The target was a PPC domain-containing protein from Spiroplasma.

Target sequence: MEVREKGQYLMLYFDKGEEIVEGITNATREYTIIDGRISGTGHINRLEYGVLTNADPIFFTKSLVEKLLTVTSFFGKIENREISLMINSVDQEYVIHMGKVFRATAEVETIIFLEVLKTD

Starting binder, a 73-residue minibinder: RKEIELVFEPYVLKEELEEVAEKALEKAEEIAEKRFSKEGKEVEEVKVVEVEAEENDNGKFKYKATFVVYPNQ

The two are predicted to dock like this:
């Protein structure tokens, strides 16, 4: 994973096989990001995601997809150093996969933008 | 298709870890029973298949528990 700083943004460039949530977590720690916004696009080959099943306490029903996926949107936040990442994606059979990302494996052209929010 | 997976991922204090672990299974069983009763099915078993706890930089723990729910046929 390559990191490029551009103003209040970090650009995370993922290589094939890298885990995206882990990469965001590592960048958050290395750059001491407390609060931020997450966005991105790319293509992935493995996704573990969930849909909310219970609101209090929060439970998800988890799904695993081991296919090429086009990611139309990664979207999320960093709040008090805690990462929450959402996805909107589609597979080669045009099945939509969206929800909370637990794990995602980069394939090609996967870029995450972290917008660092300052408390000052 | 027959089984479902539930994931519970709270941030908790260190002293809360034992309590959250006990309550997680109880709540997973409750959610599973409610989910399958709508289909006229009973829950045969709820298994814990993954439990992790990792301390983050703010002194809290990210707890993760994954459950597999097997319904009666």
């Amino acid at each position: 994973m390559e990191v490029r700083e551009k103003g209040q943004y970090l650009m995370l460039y993922f290589d094939k096989g890298e885990e995206i949530v882990e990469g965001i977590t590592n960048a958050t720690r290395e750059y001491t990001i407390i609060d931020g916004r997450i966005s991105g696009t790319g293509h992935i080959n493995r996704l573990e995601y969930g849909v909310l099943t219970n609101a209090d306490p929060i439970f998800f029903t988890k799904s695993l997809v081991e296919k090429l996926l086009t990611v139309t949107s990664f979207f999320g936040k960093i709040e008090n150093r805690e990462i929450s990442l959402m996805i909107n994606s589609v597979d080669q059979e045009y099945v939509i996969h969206m929800g909370k990302v637990f794990r995602a494996t980069a394939e090609v052209e996967t870029i995450i933008f972290l917008e660092v929010l300052k408390t000052d | 298709r027959k089984e479902i997976e539930l994931v519970f991922e709270p941030y908790v204090l260190k002293e809360e870890l034992e309590e959250v672990a006990e309550k997680a299974l109880e709540k997973a069983e409750e959610i599973a029973e409610k989910r399958f009763s709508k289909e006229g099915k009973e829950v045969e078993e709820v298994k814990v298949v993954e439990v992790e706890a990792e301390e983050n930089d703010n002194g809290k723990f990210k707890y993760k528990a994954t459950f597999v729910v097997y319904p009666n046929q």

Every structure and outcome here came from prediction, and none was measured in a lab.

The first candidate, E5R+L6E+Y11F+N58R, was predicted to bind more weakly than the starting sequence. It could not be placed reliably on the target, so its contacts were unknown. Binder E5 had formed a salt bridge with target K62, where arginine would bring like charges together, but any of the substitutions could have contributed.

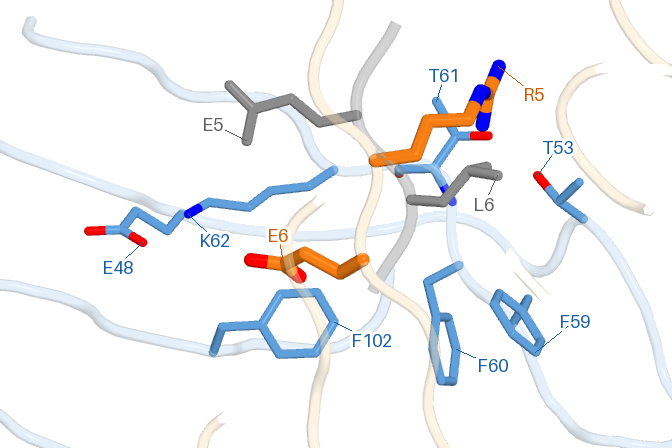
E5R and L6E laid onto the earlier pose near target F59, T61 and K62, with old side chains gray, new ones orange and target residues blue. Throughout, dashed lines are the polar contacts of just the one model drawn; only those that persist from model to model count as bonds in the text.

For E9I+A24L+A28S+E54N, the predicted effect was negative, again without a dependable pose. Binder E9 and E54 had formed salt bridges with target K100 and R29, respectively, which neither replacement could make. The other substitutions changed small helix residues beside target F59.

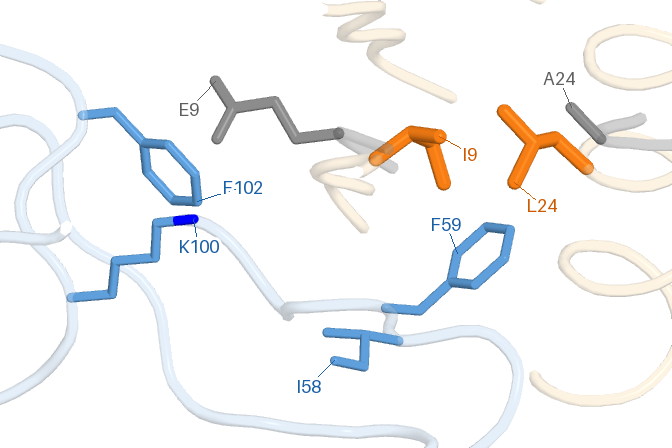
E9I and A24L laid onto the earlier pose near target F59, K100 and F102.

L6I+F8M was predicted to bind more weakly. Binder F8 had rested against target P57 and F59, while L6 only grazed the surface. Both positions stayed hydrophobic, and with the pose uncertain, the contacts offered no explanation.

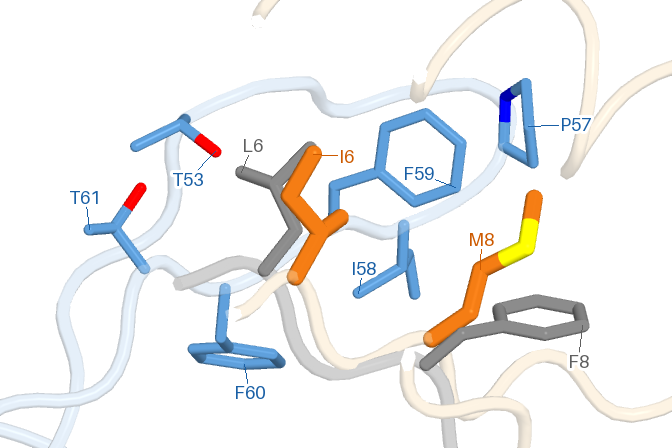
F8M and L6I near target P57, F59 and T61.

V7W+A28Y also had a negative predicted effect. Binder V7 had made a backbone hydrogen bond with target F60 and lain against target K62 and F102, while binder A28 touched target F59. The large rings may have crowded the interface, though no reliable pose emerged to confirm this.

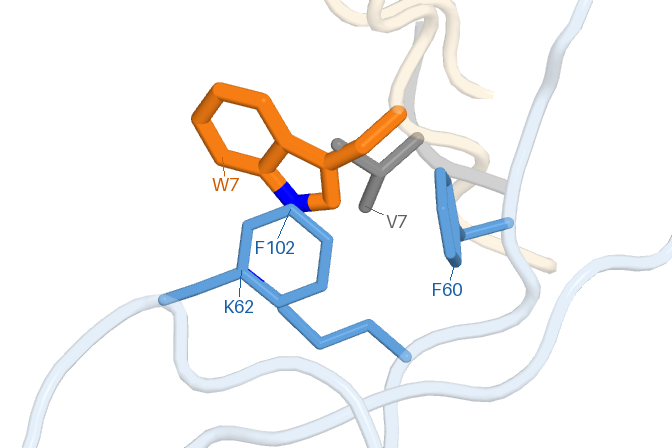
V7W near target F60, K62 and F102.

F8N+P10V+K23E+R35M was predicted to bind much more tightly and became the parent sequence. Binder N8 kept contact with target F59 and added a hydrogen bond to the backbone of target I58. Binder E9 gained a backbone hydrogen bond with I58 too, and binder L6 settled against target F59 and T61, although contacts with target F102 (from E9) and E82 (from Y11) were lost. V10 and M35 only brushed the target, and E23 made no steady contact. Replacing proline may have helped the binder's first strand pair further along the target, but no substitution was tested alone.

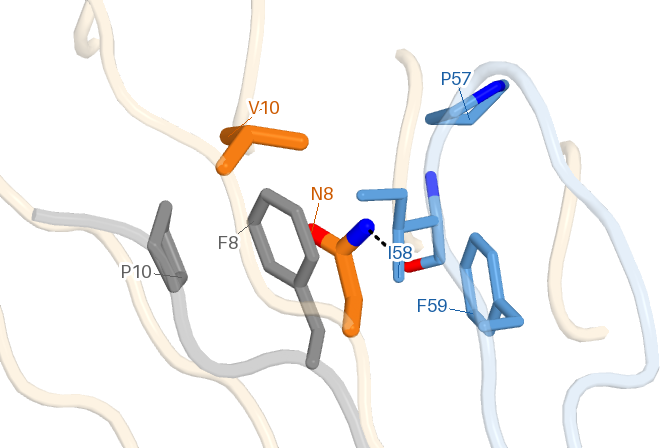
F8N and P10V near target P57, I58 and F59.

The predicted effect of E5Q+E9M+K64R+F67W was negative. Binder Q5 and M9 kept their backbone hydrogen bonds but, being uncharged, lost the salt bridges to target K62 and K100. Binder W67 hardly reached target F59, which F67 had packed against, and R64 stayed as marginal as K64.

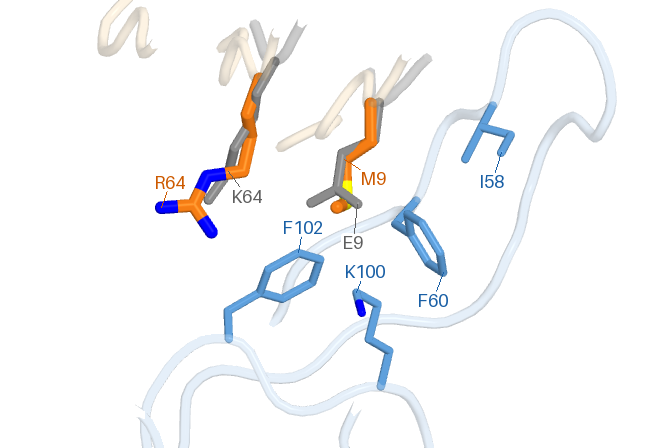
E9M and K64R near target F60, K100 and F102.

Weaker binding was predicted for L6F+E9I+V10I+A28G. Binder I9 traded the salt bridge with target K100 for packing on target I58 and F60, and binder I10 reached target P57. Binder F6 lost target T61, and G28 nearly lost target F59. The added hydrophobic contact apparently did not cover these losses.

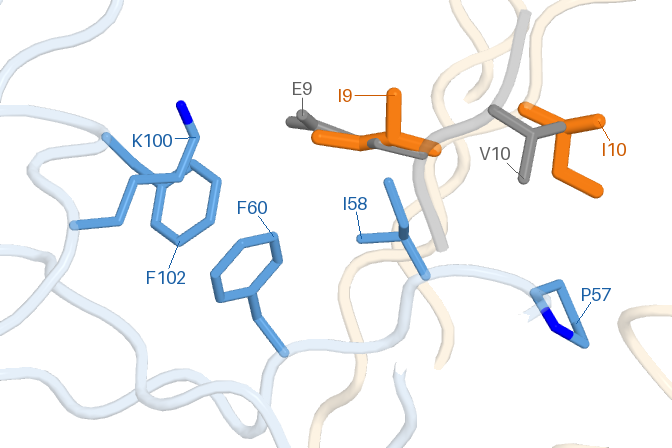
E9I and V10I near target P57, I58, F60 and K100.

E9S+F67A had a strongly negative predicted effect and left no trustworthy pose. Serine could not form a salt bridge with target K100, and alanine lacked the ring that had met target F59. Weakening both sites together probably explained the large drop.

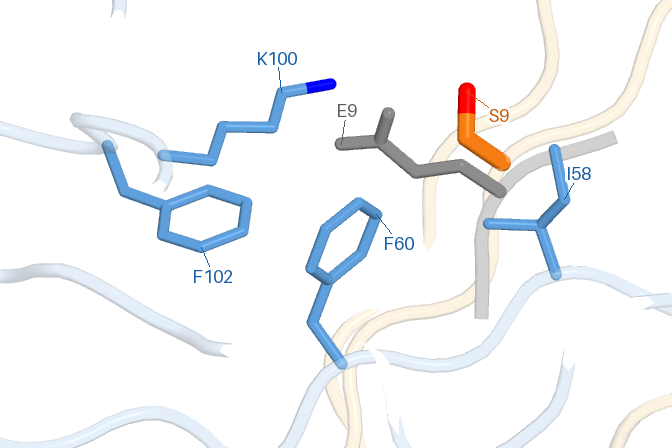
E9S near target I58, F60 and K100.

E9Y+I31Q was predicted to bind more weakly. Binder Y9 lay against target F60 and K100, but both the salt bridge and the backbone bond to target I58 disappeared. Binder Q31 still touched target N54 and F59, though a polar amide may suit that aromatic ring less well than isoleucine.

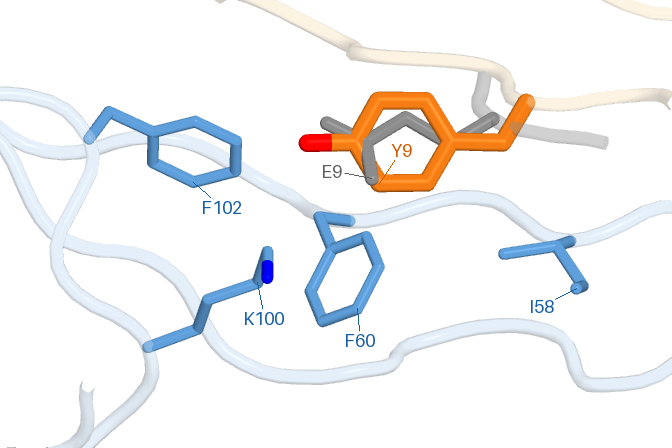
E9Y near target I58, F60 and K100.

With K47E+N56R, the predicted effect was positive, and both substitutions entered the parent sequence. Binder N56 had only skimmed target E82, whereas the longer R56 hydrogen-bonded to the backbone of target N80. Binder Y11 also regained its packing on E82. Position 47 made no steady contact before or after, so arginine was the likelier contributor.

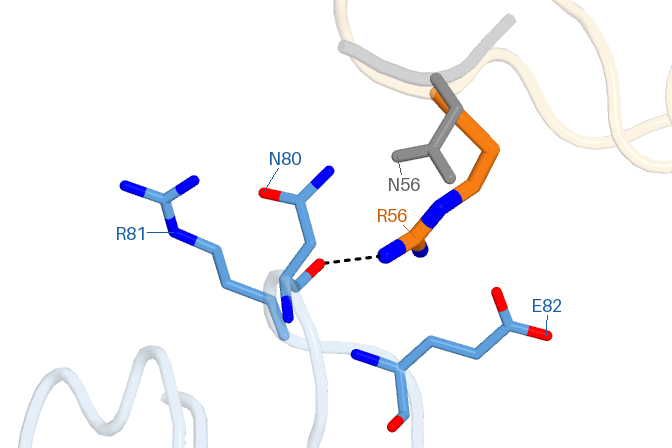
N56R near target N80, R81 and E82.

E5N+Y11K+K62R+F67Y was predicted to bind more weakly. Binder N5 lost the salt bridge to target K62, though binder E50 gained one. At target E82, binder K11 replaced the tyrosine's hydrogen bond and packing with a salt bridge, and binder R62 kept its salt bridge but lost its packing. Binder Y67 still met target F59. Charge pairing alone seemed a poor replacement for close fit around E82.

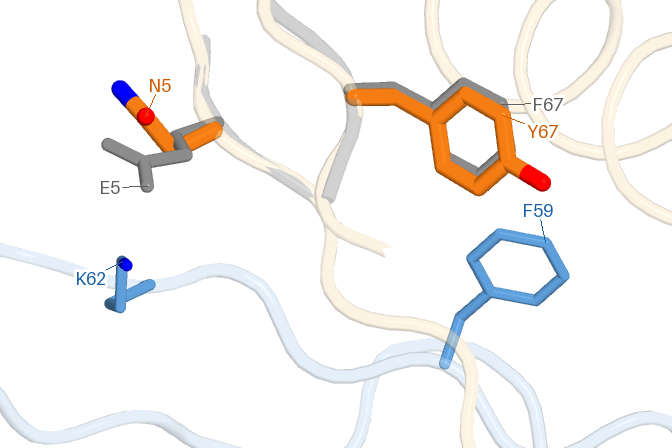
E5N and F67Y near target K62 and F59.

Much weaker binding was predicted for E5R+E9D+K27L+F67M. Binder R5 kept its backbone bond but lost the salt bridge to target K62, while D9, L27 and M67 preserved their predecessors' contacts. Elsewhere, binder A28 lost target F59, binder K64 lost target F102, and binder R56 lost its bond to target N80. These scattered losses suggested a shifted fit.

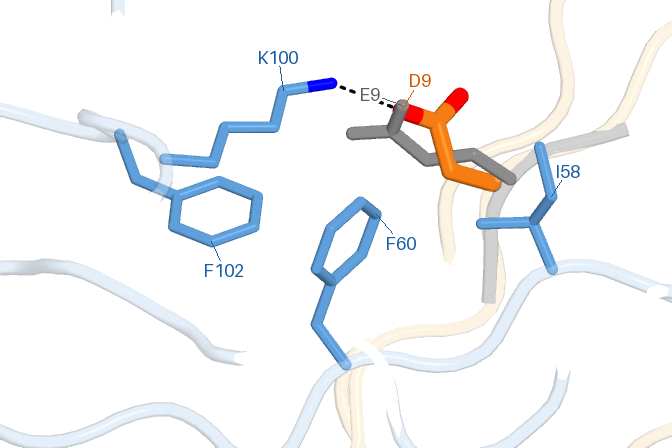
E9D near target I58, F60 and K100.

For I31Y+R56K+D57R+K64E, the predicted effect was strongly negative. Binder Y31 added hydrogen bonding to target T53, but binder K56 exchanged the bond to target N80's backbone for a salt bridge with target E82. Binder R57 bonded to N80 yet sat near the like charge of target R81. Binder E64 drew back from target F102, and binder E9 lost its backbone bond to target I58. Repulsion and lost backbone contacts may have outweighed the gains.

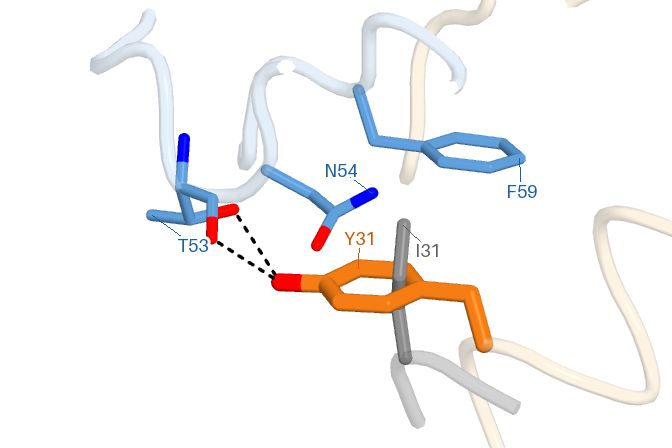
I31Y near target T53, N54 and F59.

K27Y+A28W left predicted binding about unchanged, and the parent sequence was retained. Binder W28 packed on target F59 as alanine had, while Y27 kept target P57 but lost F59. New packing by binder E23 and M35 may have offset lost hydrogen bonds to target I58, N80 and E82.

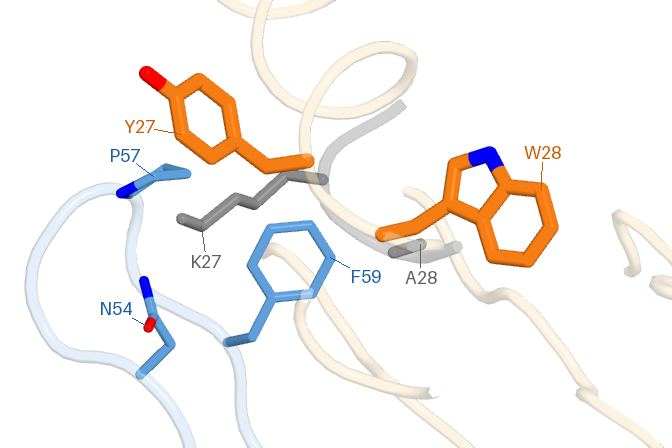
K27Y and A28W near target N54, P57 and F59.

A28S+D57R was predicted to bind more weakly. Binder S28 still touched target F59, but R57 again placed a positive charge beside target R81, where aspartate had made only light contact. Binder R56 switched from target N80 to E82, and binder K62 lost its hold on E82, suggesting a disturbed polar network.

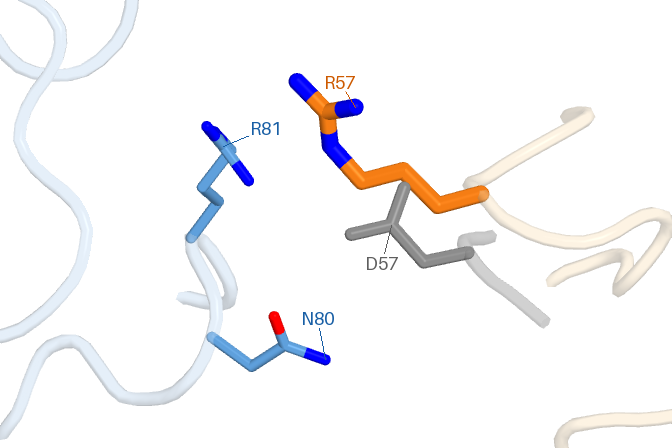
D57R near target N80 and R81.

Tighter binding was predicted for E5D+I31L+N58G+A65I, which became the parent sequence. Binder L31 added target T53 to its packing on N54 and F59, and binder E9 gained packing on target F60. Binder D5 kept its backbone bond to target K62 without the salt bridge, so that charge pair appeared dispensable. Positions 58 and 65 had no steady target contact before or after, and any benefit from them was presumably indirect.

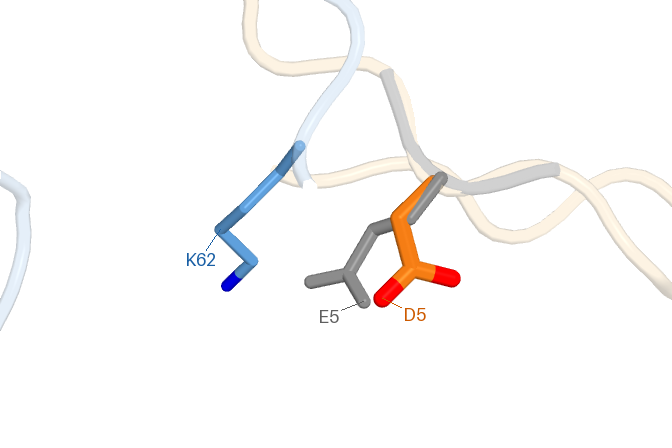
E5D near target K62.

I4V+E54V had a strongly negative predicted effect. Binder position 4 only grazed target T61 with either residue, and position 54 had no steady contact in parent or candidate. Binder R56, however, lost both target N80 and E82. The substituted residues' own contacts did not explain that change.

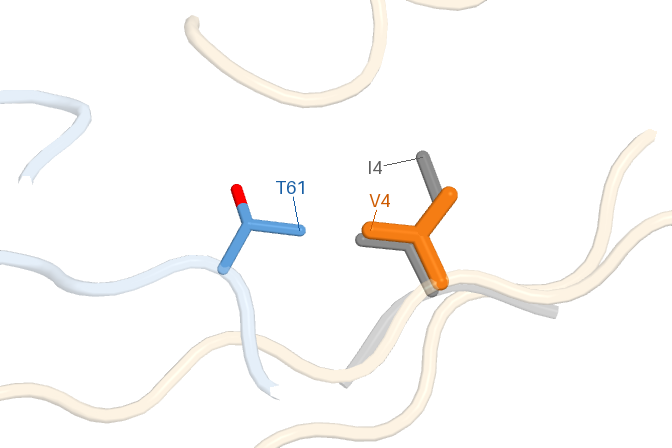
I4V near target T61.

D5M+A24V+R56L+F67W was predicted to bind much more weakly. Binder M5 kept its contacts with target K62, and binder V24 and L6 gained packing on target F59, but W67 again barely reached that ring. Binder L56, unable to hydrogen-bond through its side chain, lost target N80 and E82, a plausible source of the decline.

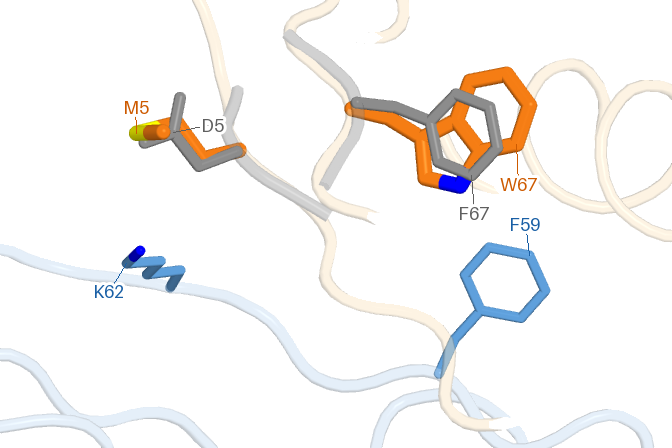
D5M and F67W near target K62 and F59.

The best design overall carried F8N+P10V+K23E+R35M, K47E+N56R and E5D+I31L+N58G+A65I. It had a confidently modelled interface and was predicted to bind much more tightly than the starting sequence.

Final sequence: RKEIDLVNEVYVLKEELEEVAEEALEKAEELAEKMFSKEGKEVEEVEVVEVEAEERDGGKFKYKITFVVYPNQ

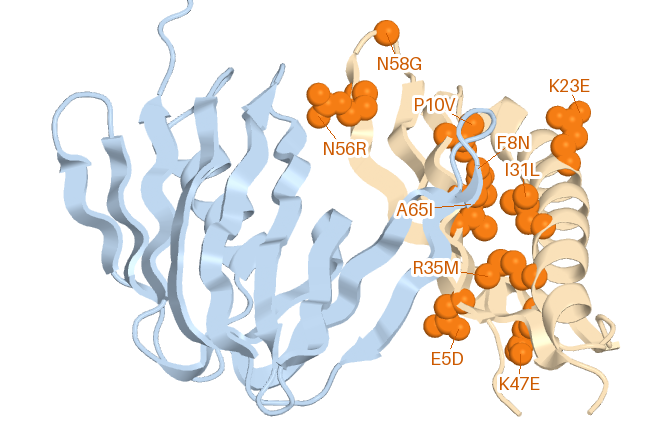
The whole final complex, with the target pale blue, the binder pale orange and side chains that differ from the start as orange spheres.

The predictions favored a binder strand paired along the target's edge, with backbone bonds from binder positions 5, 7 and 9 to target K62, F60 and I58. Asparagine at 8, hydrogen-bonded to the I58 backbone, and valine in place of proline at 10 accompanied the largest gain. Position 5 tolerated losing its salt bridge, whereas every candidate that replaced binder E9, the partner of target K100, fared worse.

Around target F59, the favored packing came from binder K27, A28, L31 and F67, with tryptophan at 67 making poorer contact. At the polar patch, the predictions favored binder R56 reaching the backbone of target N80, binder D57 hydrogen-bonding to N80, and binder Y11 and K62 holding target E82. Binder E50 and E52 supplied negative charge for target R103.

The changes to avoid were positive charge at binder 57 beside target R81, trading glutamate at 9 for hydrophobic bulk, and anything that dislodged R56. Because substitutions were tested in groups, these preferences remained inferences.